Researcher: The target is a Sphingobium protein containing the C-terminal domain of the chromosomal replication initiator DnaA: MTIFTLDRAAQATGIPIADLRGPSRTRHVCWTRFAIMEAMRARGMSTPAIGRLFHRDHTTIVSGLRQAEKLRGNPAFENIRSAIG

The starting nanobody, numbered sequentially, is: QVQLQESGGGLVQAGGSLRLSCAASGNTSSIFLNGWYRQAPGKERELVASILRGGGTNYADSVKGRFTISRDNAKNTVYLQMNSLKPEDTAVYYCAADTLGGSYPGGDGDLAFQYWGQGTQVTVSS

Predicted starting complex, target first:
Amino acid sequence: MTIFTLDRAAQATGIPIADLRGPSRTRHVCWTRFAIMEAMRARGMSTPAIGRLFHRDHTTIVSGLRQAEKLRGNPAFENIRSAIG
Amino acid sequence: QVQLQESGGGLVQAGGSLRLSCAASGNTSSIFLNGWYRQAPGKERELVASILRGGGTNYADSVKGRFTISRDNAKNTVYLQMNSLKPEDTAVYYCAADTLGGSYPGGDGDLAFQYWGQGTQVTVSS
């Protein structure tokens, strides 16, 4: 297993880093952010550390983790999670 | 405030199995992430397995297919089932827990877990 980075996650999901960090509110981009945040958190990264990678405040990461938790089991969300690995 | 207590460590022959338990007490409803770390003599502490409150799991490559993390919410207990044990698995195993927000502010974030158990020794003899 190589180090999990935002660049690797962007490649795996097909969403450019600029869009992950940017203001897009489309469902697919938002759900991809949530899934990547969850994957980083499960690997032991803190919310401030994840926030630095996304150029977002840690409270935004907390909010994204709550959204990921709500979306667990949704087939579209699970497909994104699977792509991240 | 969360307190964690590991149990189930011990001496086992290679190829054998052990099940570690991590009982949580205190404000357990705040726990979002549970993990098992291990540290062998002379080596850095490494994340072995983790489980999110929602059920997602993650494993180190060295233990995939042999170890399984699970949680019993009614008992506030997290388990690490360790099968096909190898001498290389010999280490002190620590359970860890963290809240949704990750109360490890200001640092590099290498260790995101706020709460840690005291550790339980696992020794795998050849």

Modeller: All structures and binding effects discussed here are computed, not measured.

Researcher: After R53N in CDR2 and Y104H in CDR3, does the nanobody bind more or less avidly?

Modeller: Less avidly, the prediction says. Binder R53 forms a salt bridge with target E69, while Y104 only grazes target P48. The variant has no reliable pose. Losing the charge pair may be the cost, but the trial cannot separate the replacements. The starting design remains the parent sequence.

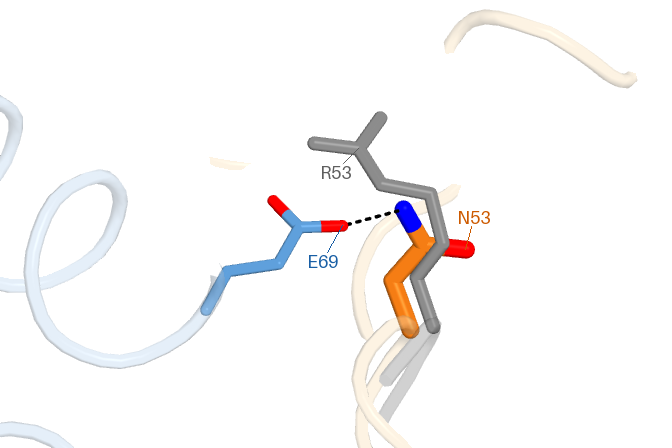
R53N beside target E69, with the old side chain gray, the new one orange and target residues blue. Throughout, dashed lines are the polar contacts of just the one model drawn; only those that persist from model to model count as bonds in the text.

Researcher: Is N58L in CDR2 with G102Y in CDR3 affinity-enhancing, affinity-reducing or neutral?

Modeller: Strongly affinity-reducing, as modelled. N58 rests against target A42 and R43, and G102 skims target R41. Leucine removes a polar amide and tyrosine adds bulk, but the variant's placement is too uncertain to show which matters.

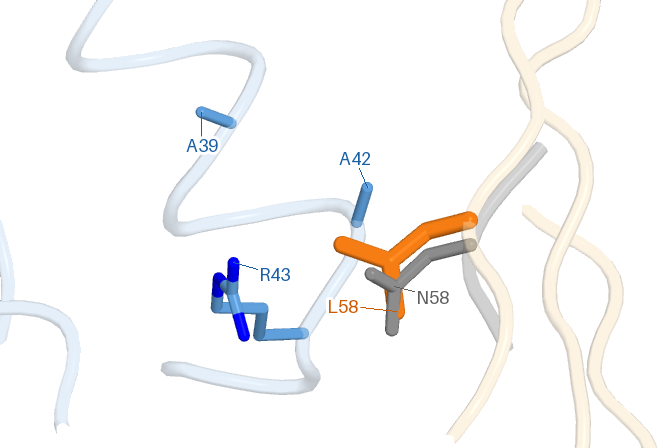
N58L near target A39, A42 and R43.

Researcher: What would you anticipate from D98G in CDR3?

Modeller: A large predicted improvement. D98 forms a salt bridge with target R41, which glycine hardly reaches, but the backbone of binder A112 gains a hydrogen bond to that arginine. Perhaps the extra room or flexibility lets the loop settle around R41, outweighing the lost charge pair. D98G joins the parent sequence.

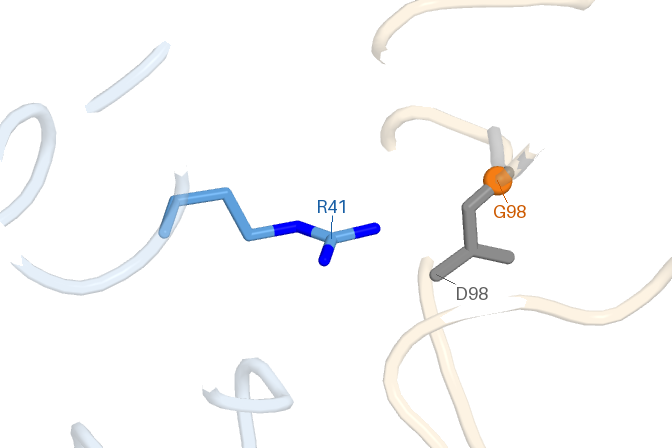
D98G beside target R41.

Researcher: With R53Y in CDR2 and D110E in CDR3, is binding tighter or weaker?

Modeller: Much weaker, by prediction, with no dependable pose. In the parent sequence, D110 has a salt bridge to target R52 and a backbone hydrogen bond to target S46. Glutamate keeps the charge but reaches farther, while tyrosine cannot replace R53's salt bridge to target E69. Either could be responsible.

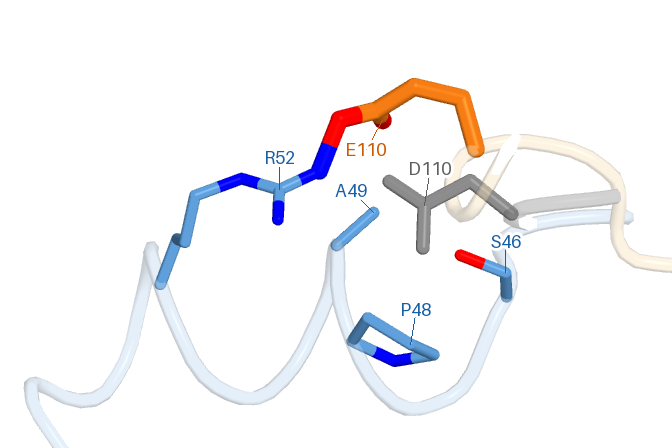
D110E among target S46, P48, A49 and R52.

Researcher: How would you classify T99L with L111A, both in CDR3?

Modeller: Affinity-enhancing, as computed, so both are carried forward. Position 99 keeps its hydrogen bond to target R41, which uses the binder's backbone and so needs no threonine hydroxyl. Position 111 still only brushes target S46. Binder D110 gains a side-chain hydrogen bond to S46, suggesting a loop adjustment, though neither replacement can be credited alone.

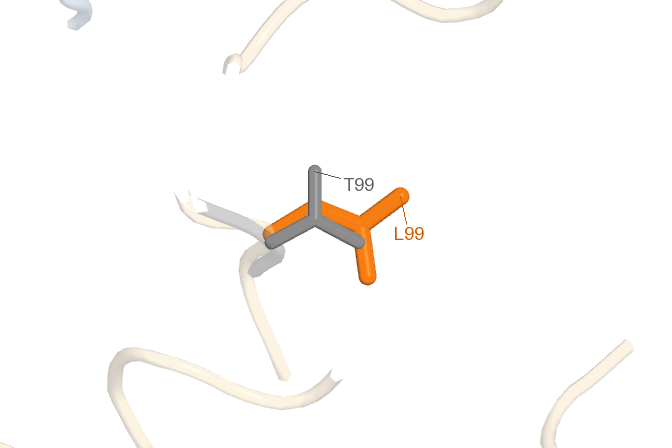
T99L, with no target residue close enough to draw.

Researcher: What should happen with R53N in CDR2 and D110S in CDR3?

Modeller: A steep decline in predicted binding. These neutral side chains cannot keep the salt bridges to target E69 and R52, and no clear binding arrangement emerges. The loss of complementary charges is a plausible cause.

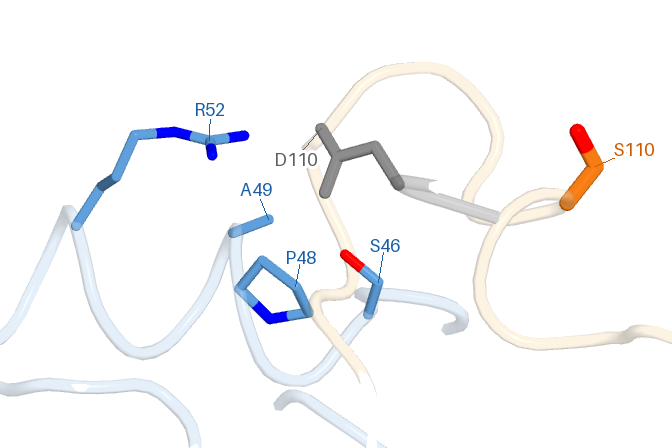
D110S laid onto the earlier design's pose, near target S46, P48, A49 and R52.

Researcher: After L52H and N58R in CDR2, does it bind more or less avidly?

Modeller: Far less avidly, the modelling suggests. L52 lies against target E38 and A42, and N58 against target A42 and R43. The variant cannot be placed with confidence. Histidine may suit leucine's nonpolar contact poorly, and arginine could bring bulk and like charge beside R43.

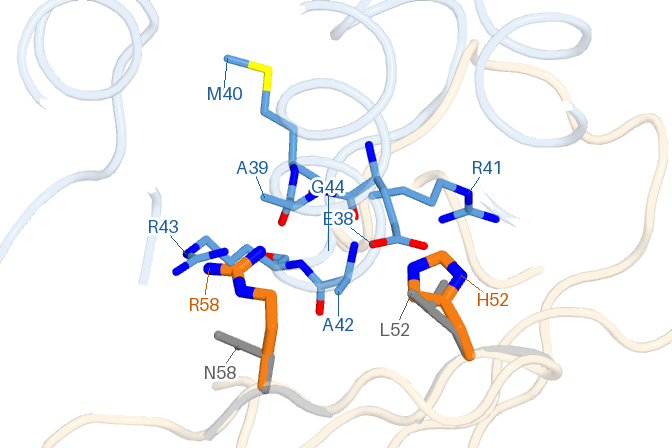
L52H and N58R laid onto the earlier design's pose, along target E38 through G44.

Researcher: Do G101W and A112W in CDR3 enhance affinity, reduce it or leave it alone?

Modeller: They greatly reduce predicted affinity. G101 lightly touches target T47, H58 and V62, while A112 sits against target G44 and S46 and bonds to R41. Tryptophans may not fit so near the surface, although there is no trustworthy pose to confirm it.

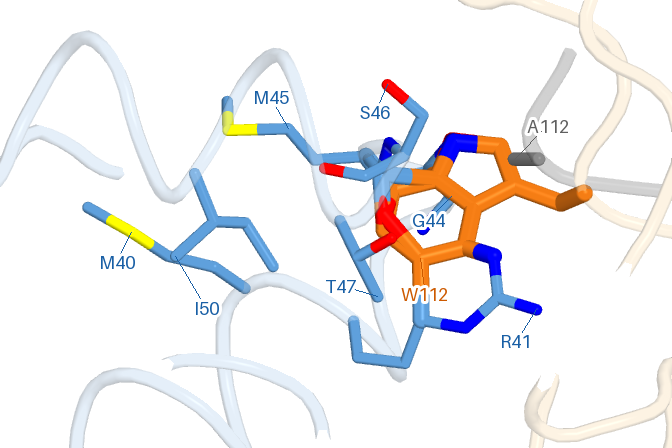
A112W with nearby target residues, including R41, G44, M45 and S46.

Researcher: What do you expect from F32I in CDR1 with D110G in CDR3?

Modeller: A large decline in computed binding. F32 contacts target R41 and L65, whereas isoleucine reaches only L65. G110 keeps the backbone hydrogen bond to target S46 but loses the side-chain bond and the salt bridge to target R52. Both positions give something up, so both may contribute.

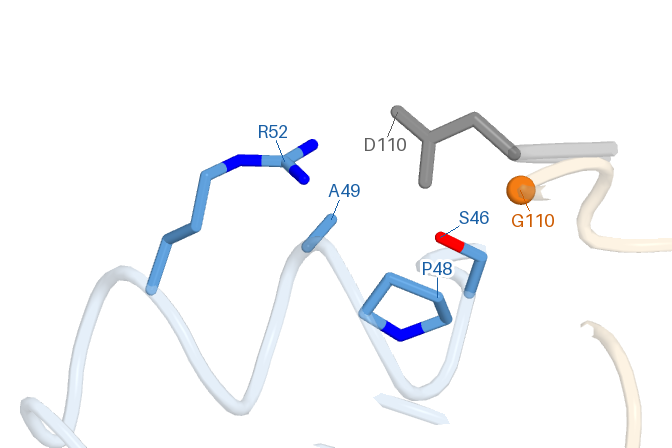
D110G beside target S46, P48, A49 and R52.

Researcher: Does L33I in CDR1 make binding stronger or weaker?

Modeller: Stronger, by prediction, and it enters the parent sequence. Leucine contacts target R41, while isoleucine contacts A42 as well. Branching nearer the backbone may fit this helix better at the same size. Binder D110 loses its side-chain hydrogen bond to target S46, so that bond appears dispensable.

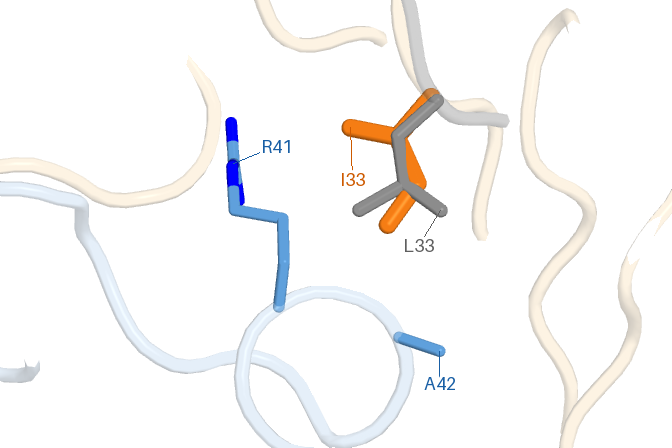
L33I against target R41 and A42.

Researcher: How would you classify I33Y at the same position?

Modeller: Strongly affinity-reducing in the prediction. Tyrosine keeps the contacts with target R41 and A42, adds G44, and hydrogen-bonds to the backbones of A42 and G44. However, binder F32 loses R41, and framework D61 loses its hydrogen bond to the backbone of target T2. The larger ring may gain its contacts by displacing others.

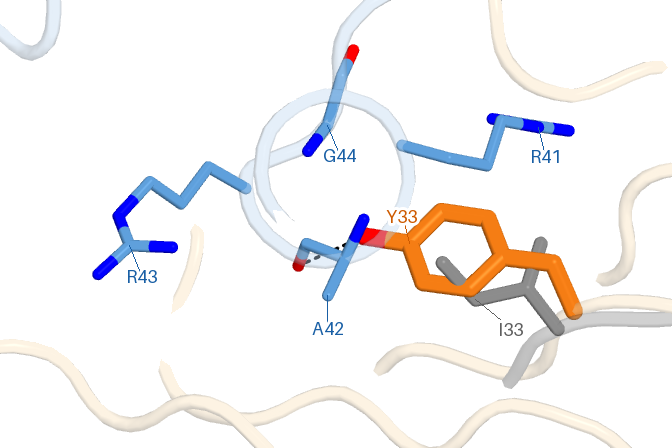
I33Y alongside target R41, A42, R43 and G44.

Researcher: What would you anticipate from L100Y and G102Q in CDR3?

Modeller: A large predicted decline. L100 nestles against V62, L65 and R66 on a target helix. Tyrosine keeps only R66 and adds a hydrogen bond to target E69, probably a poor trade for hydrophobic packing. D61 again loses target T2. Position 102 has no persistent contact before or after, but could still affect the loop's shape.

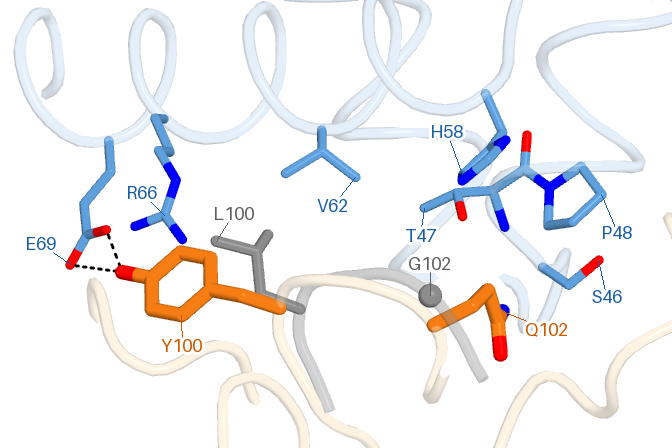
L100Y and G102Q with target residues including T47, V62, R66 and E69.

Researcher: After G98K and D110R in CDR3, is binding more or less avid?

Modeller: Far less avid, as modelled, and the pose is unresolved. Lysine puts a long, positive side chain where glycine just reaches target R41, and arginine reverses the charge that pairs with target R52. Repulsion at either site could explain it.

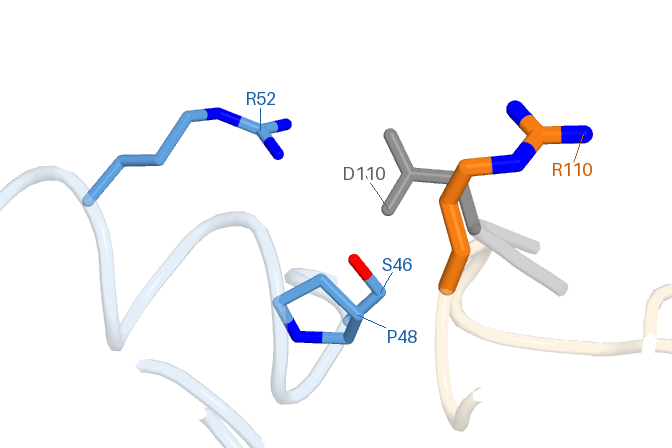
D110R laid onto the earlier design's pose, near target S46, P48 and R52.

Researcher: Is N58D alone, in CDR2, enhancing, reducing or neutral?

Modeller: It sharply reduces predicted affinity. Aspartate is about the size of asparagine and might seem suited to target R43, yet no convincing pose results. N58's contacts with A42 and R43 don't explain so large an effect.

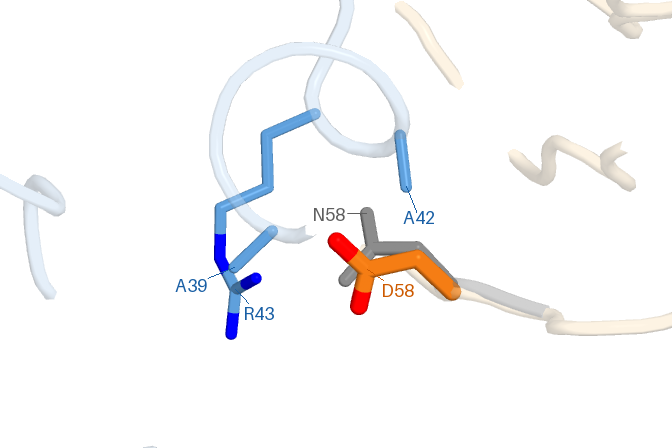
N58D laid onto the earlier design's pose, near target A39, A42 and R43.

Researcher: What outcome would A112V in CDR3 have?

Modeller: A large drop in modelled binding. Valine keeps alanine's backbone hydrogen bond to target R41 and its contact with S46, and adds target G44 and M45. The contacts don't account for the drop, though a branched side chain might strain the loop.

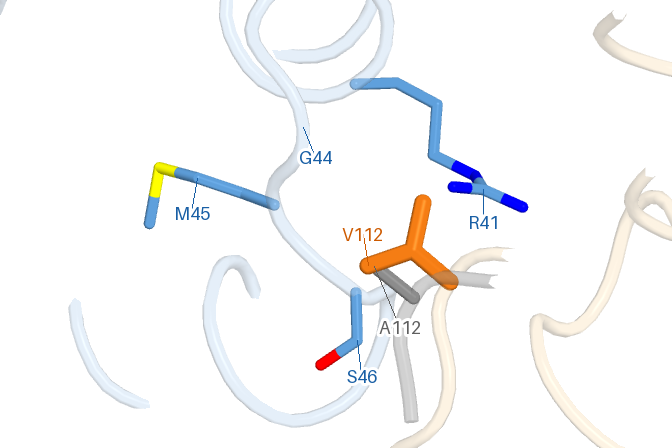
A112V against target R41, G44, M45 and S46.

Researcher: With L52Y in CDR2, does it hold the target more or less tightly?

Modeller: Much less tightly, by prediction. Tyrosine touches and hydrogen-bonds to target E38 and R72, but gives up leucine's contact with A42. Binder F32, N58 and D61 also lose target R41, R43 and T2, respectively. Accommodating the ring seems to disturb the wider interface.

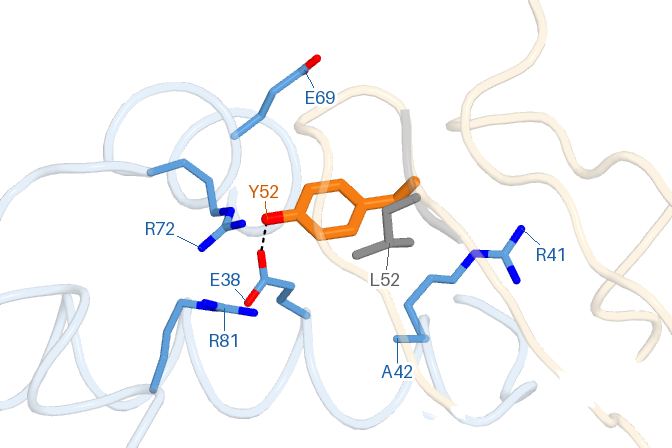
L52Y with target residues including E38, A42 and R72.

Researcher: And how would you classify N58S in CDR2?

Modeller: Strongly affinity-reducing, as computed. The binder adopts another pose, with serine hydrogen-bonding to target S82 instead of lying against A42 and R43. Asparagine may help hold the original orientation.

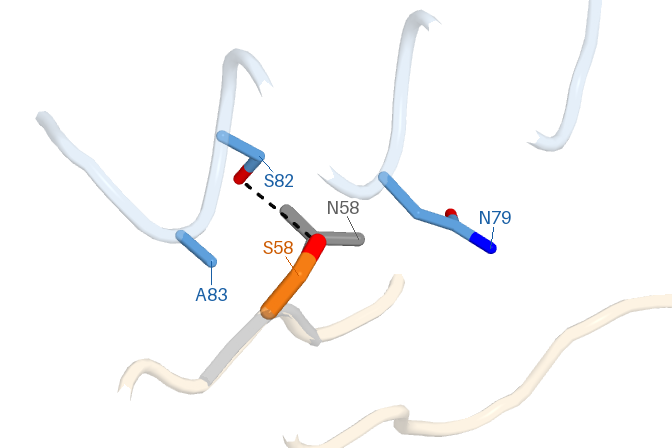
N58S with the old binder laid onto the new pose, near target N79, S82 and A83.

Researcher: What would you expect from F32S in CDR1?

Modeller: A decline in predicted binding. In the parent sequence, the ring spans target R41, L65 and E69. Serine merely grazes R41, and binder D61 loses its bond to target T2. A small polar side chain probably cannot cover this patch.

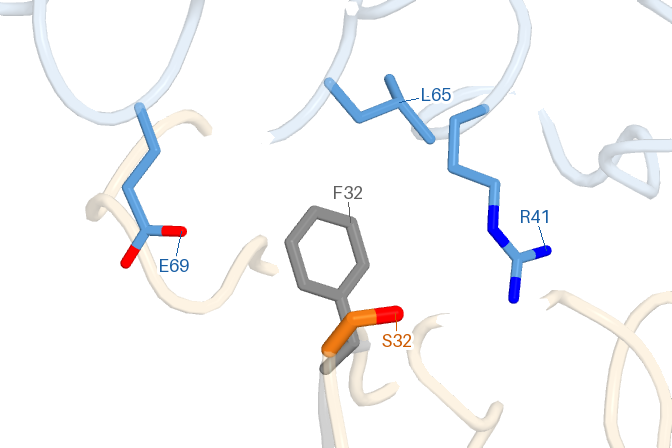
F32S near target R41, L65 and E69.

Researcher: Which design is best overall?

Modeller: The one carrying L33I, D98G, T99L and L111A, which has a confident pose and is predicted to bind far better than the start: QVQLQESGGGLVQAGGSLRLSCAASGNTSSIFINGWYRQAPGKERELVASILRGGGTNYADSVKGRFTISRDNAKNTVYLQMNSLKPEDTAVYYCAAGLLGGSYPGGDGDAAFQYWGQGTQVTVSS

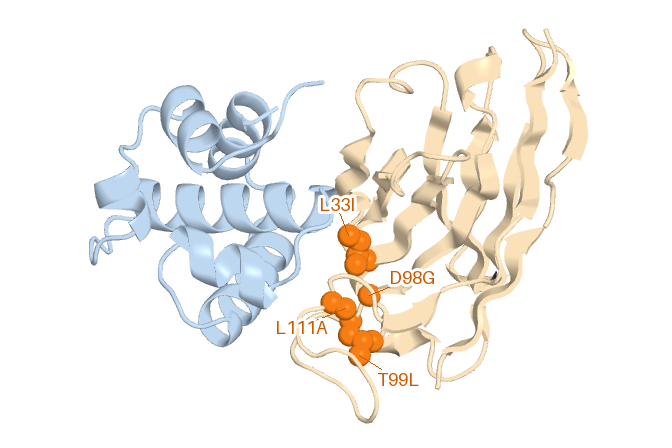
The final complex, with the target pale blue, the binder pale orange and side chains that differ from the start as orange spheres.

Researcher: What does this target want from a binder?

Modeller: The predictions favor well-fitted hydrophobic side chains against its helices: aromatic F32 over target R41, L65 and E69, I33 on R41 and A42, L52 on E38 and A42, and L100 on V62, L65 and R66. They favor keeping binder R53 opposite target E69 and binder D110 opposite target R52, although no trial isolates either pair. Beside target A42 and R43, they prefer asparagine at binder position 58.

In CDR3, they favor glycine at 98 and alanine at 112, with the backbones of 99 and 112 hydrogen-bonding to target R41. They argue against enlarging 112, shrinking 32, or placing positive charges opposite the target's arginines. They also disfavor tyrosine at 33, 52 and possibly 100, where new hydrogen bonds come with the loss of existing packing.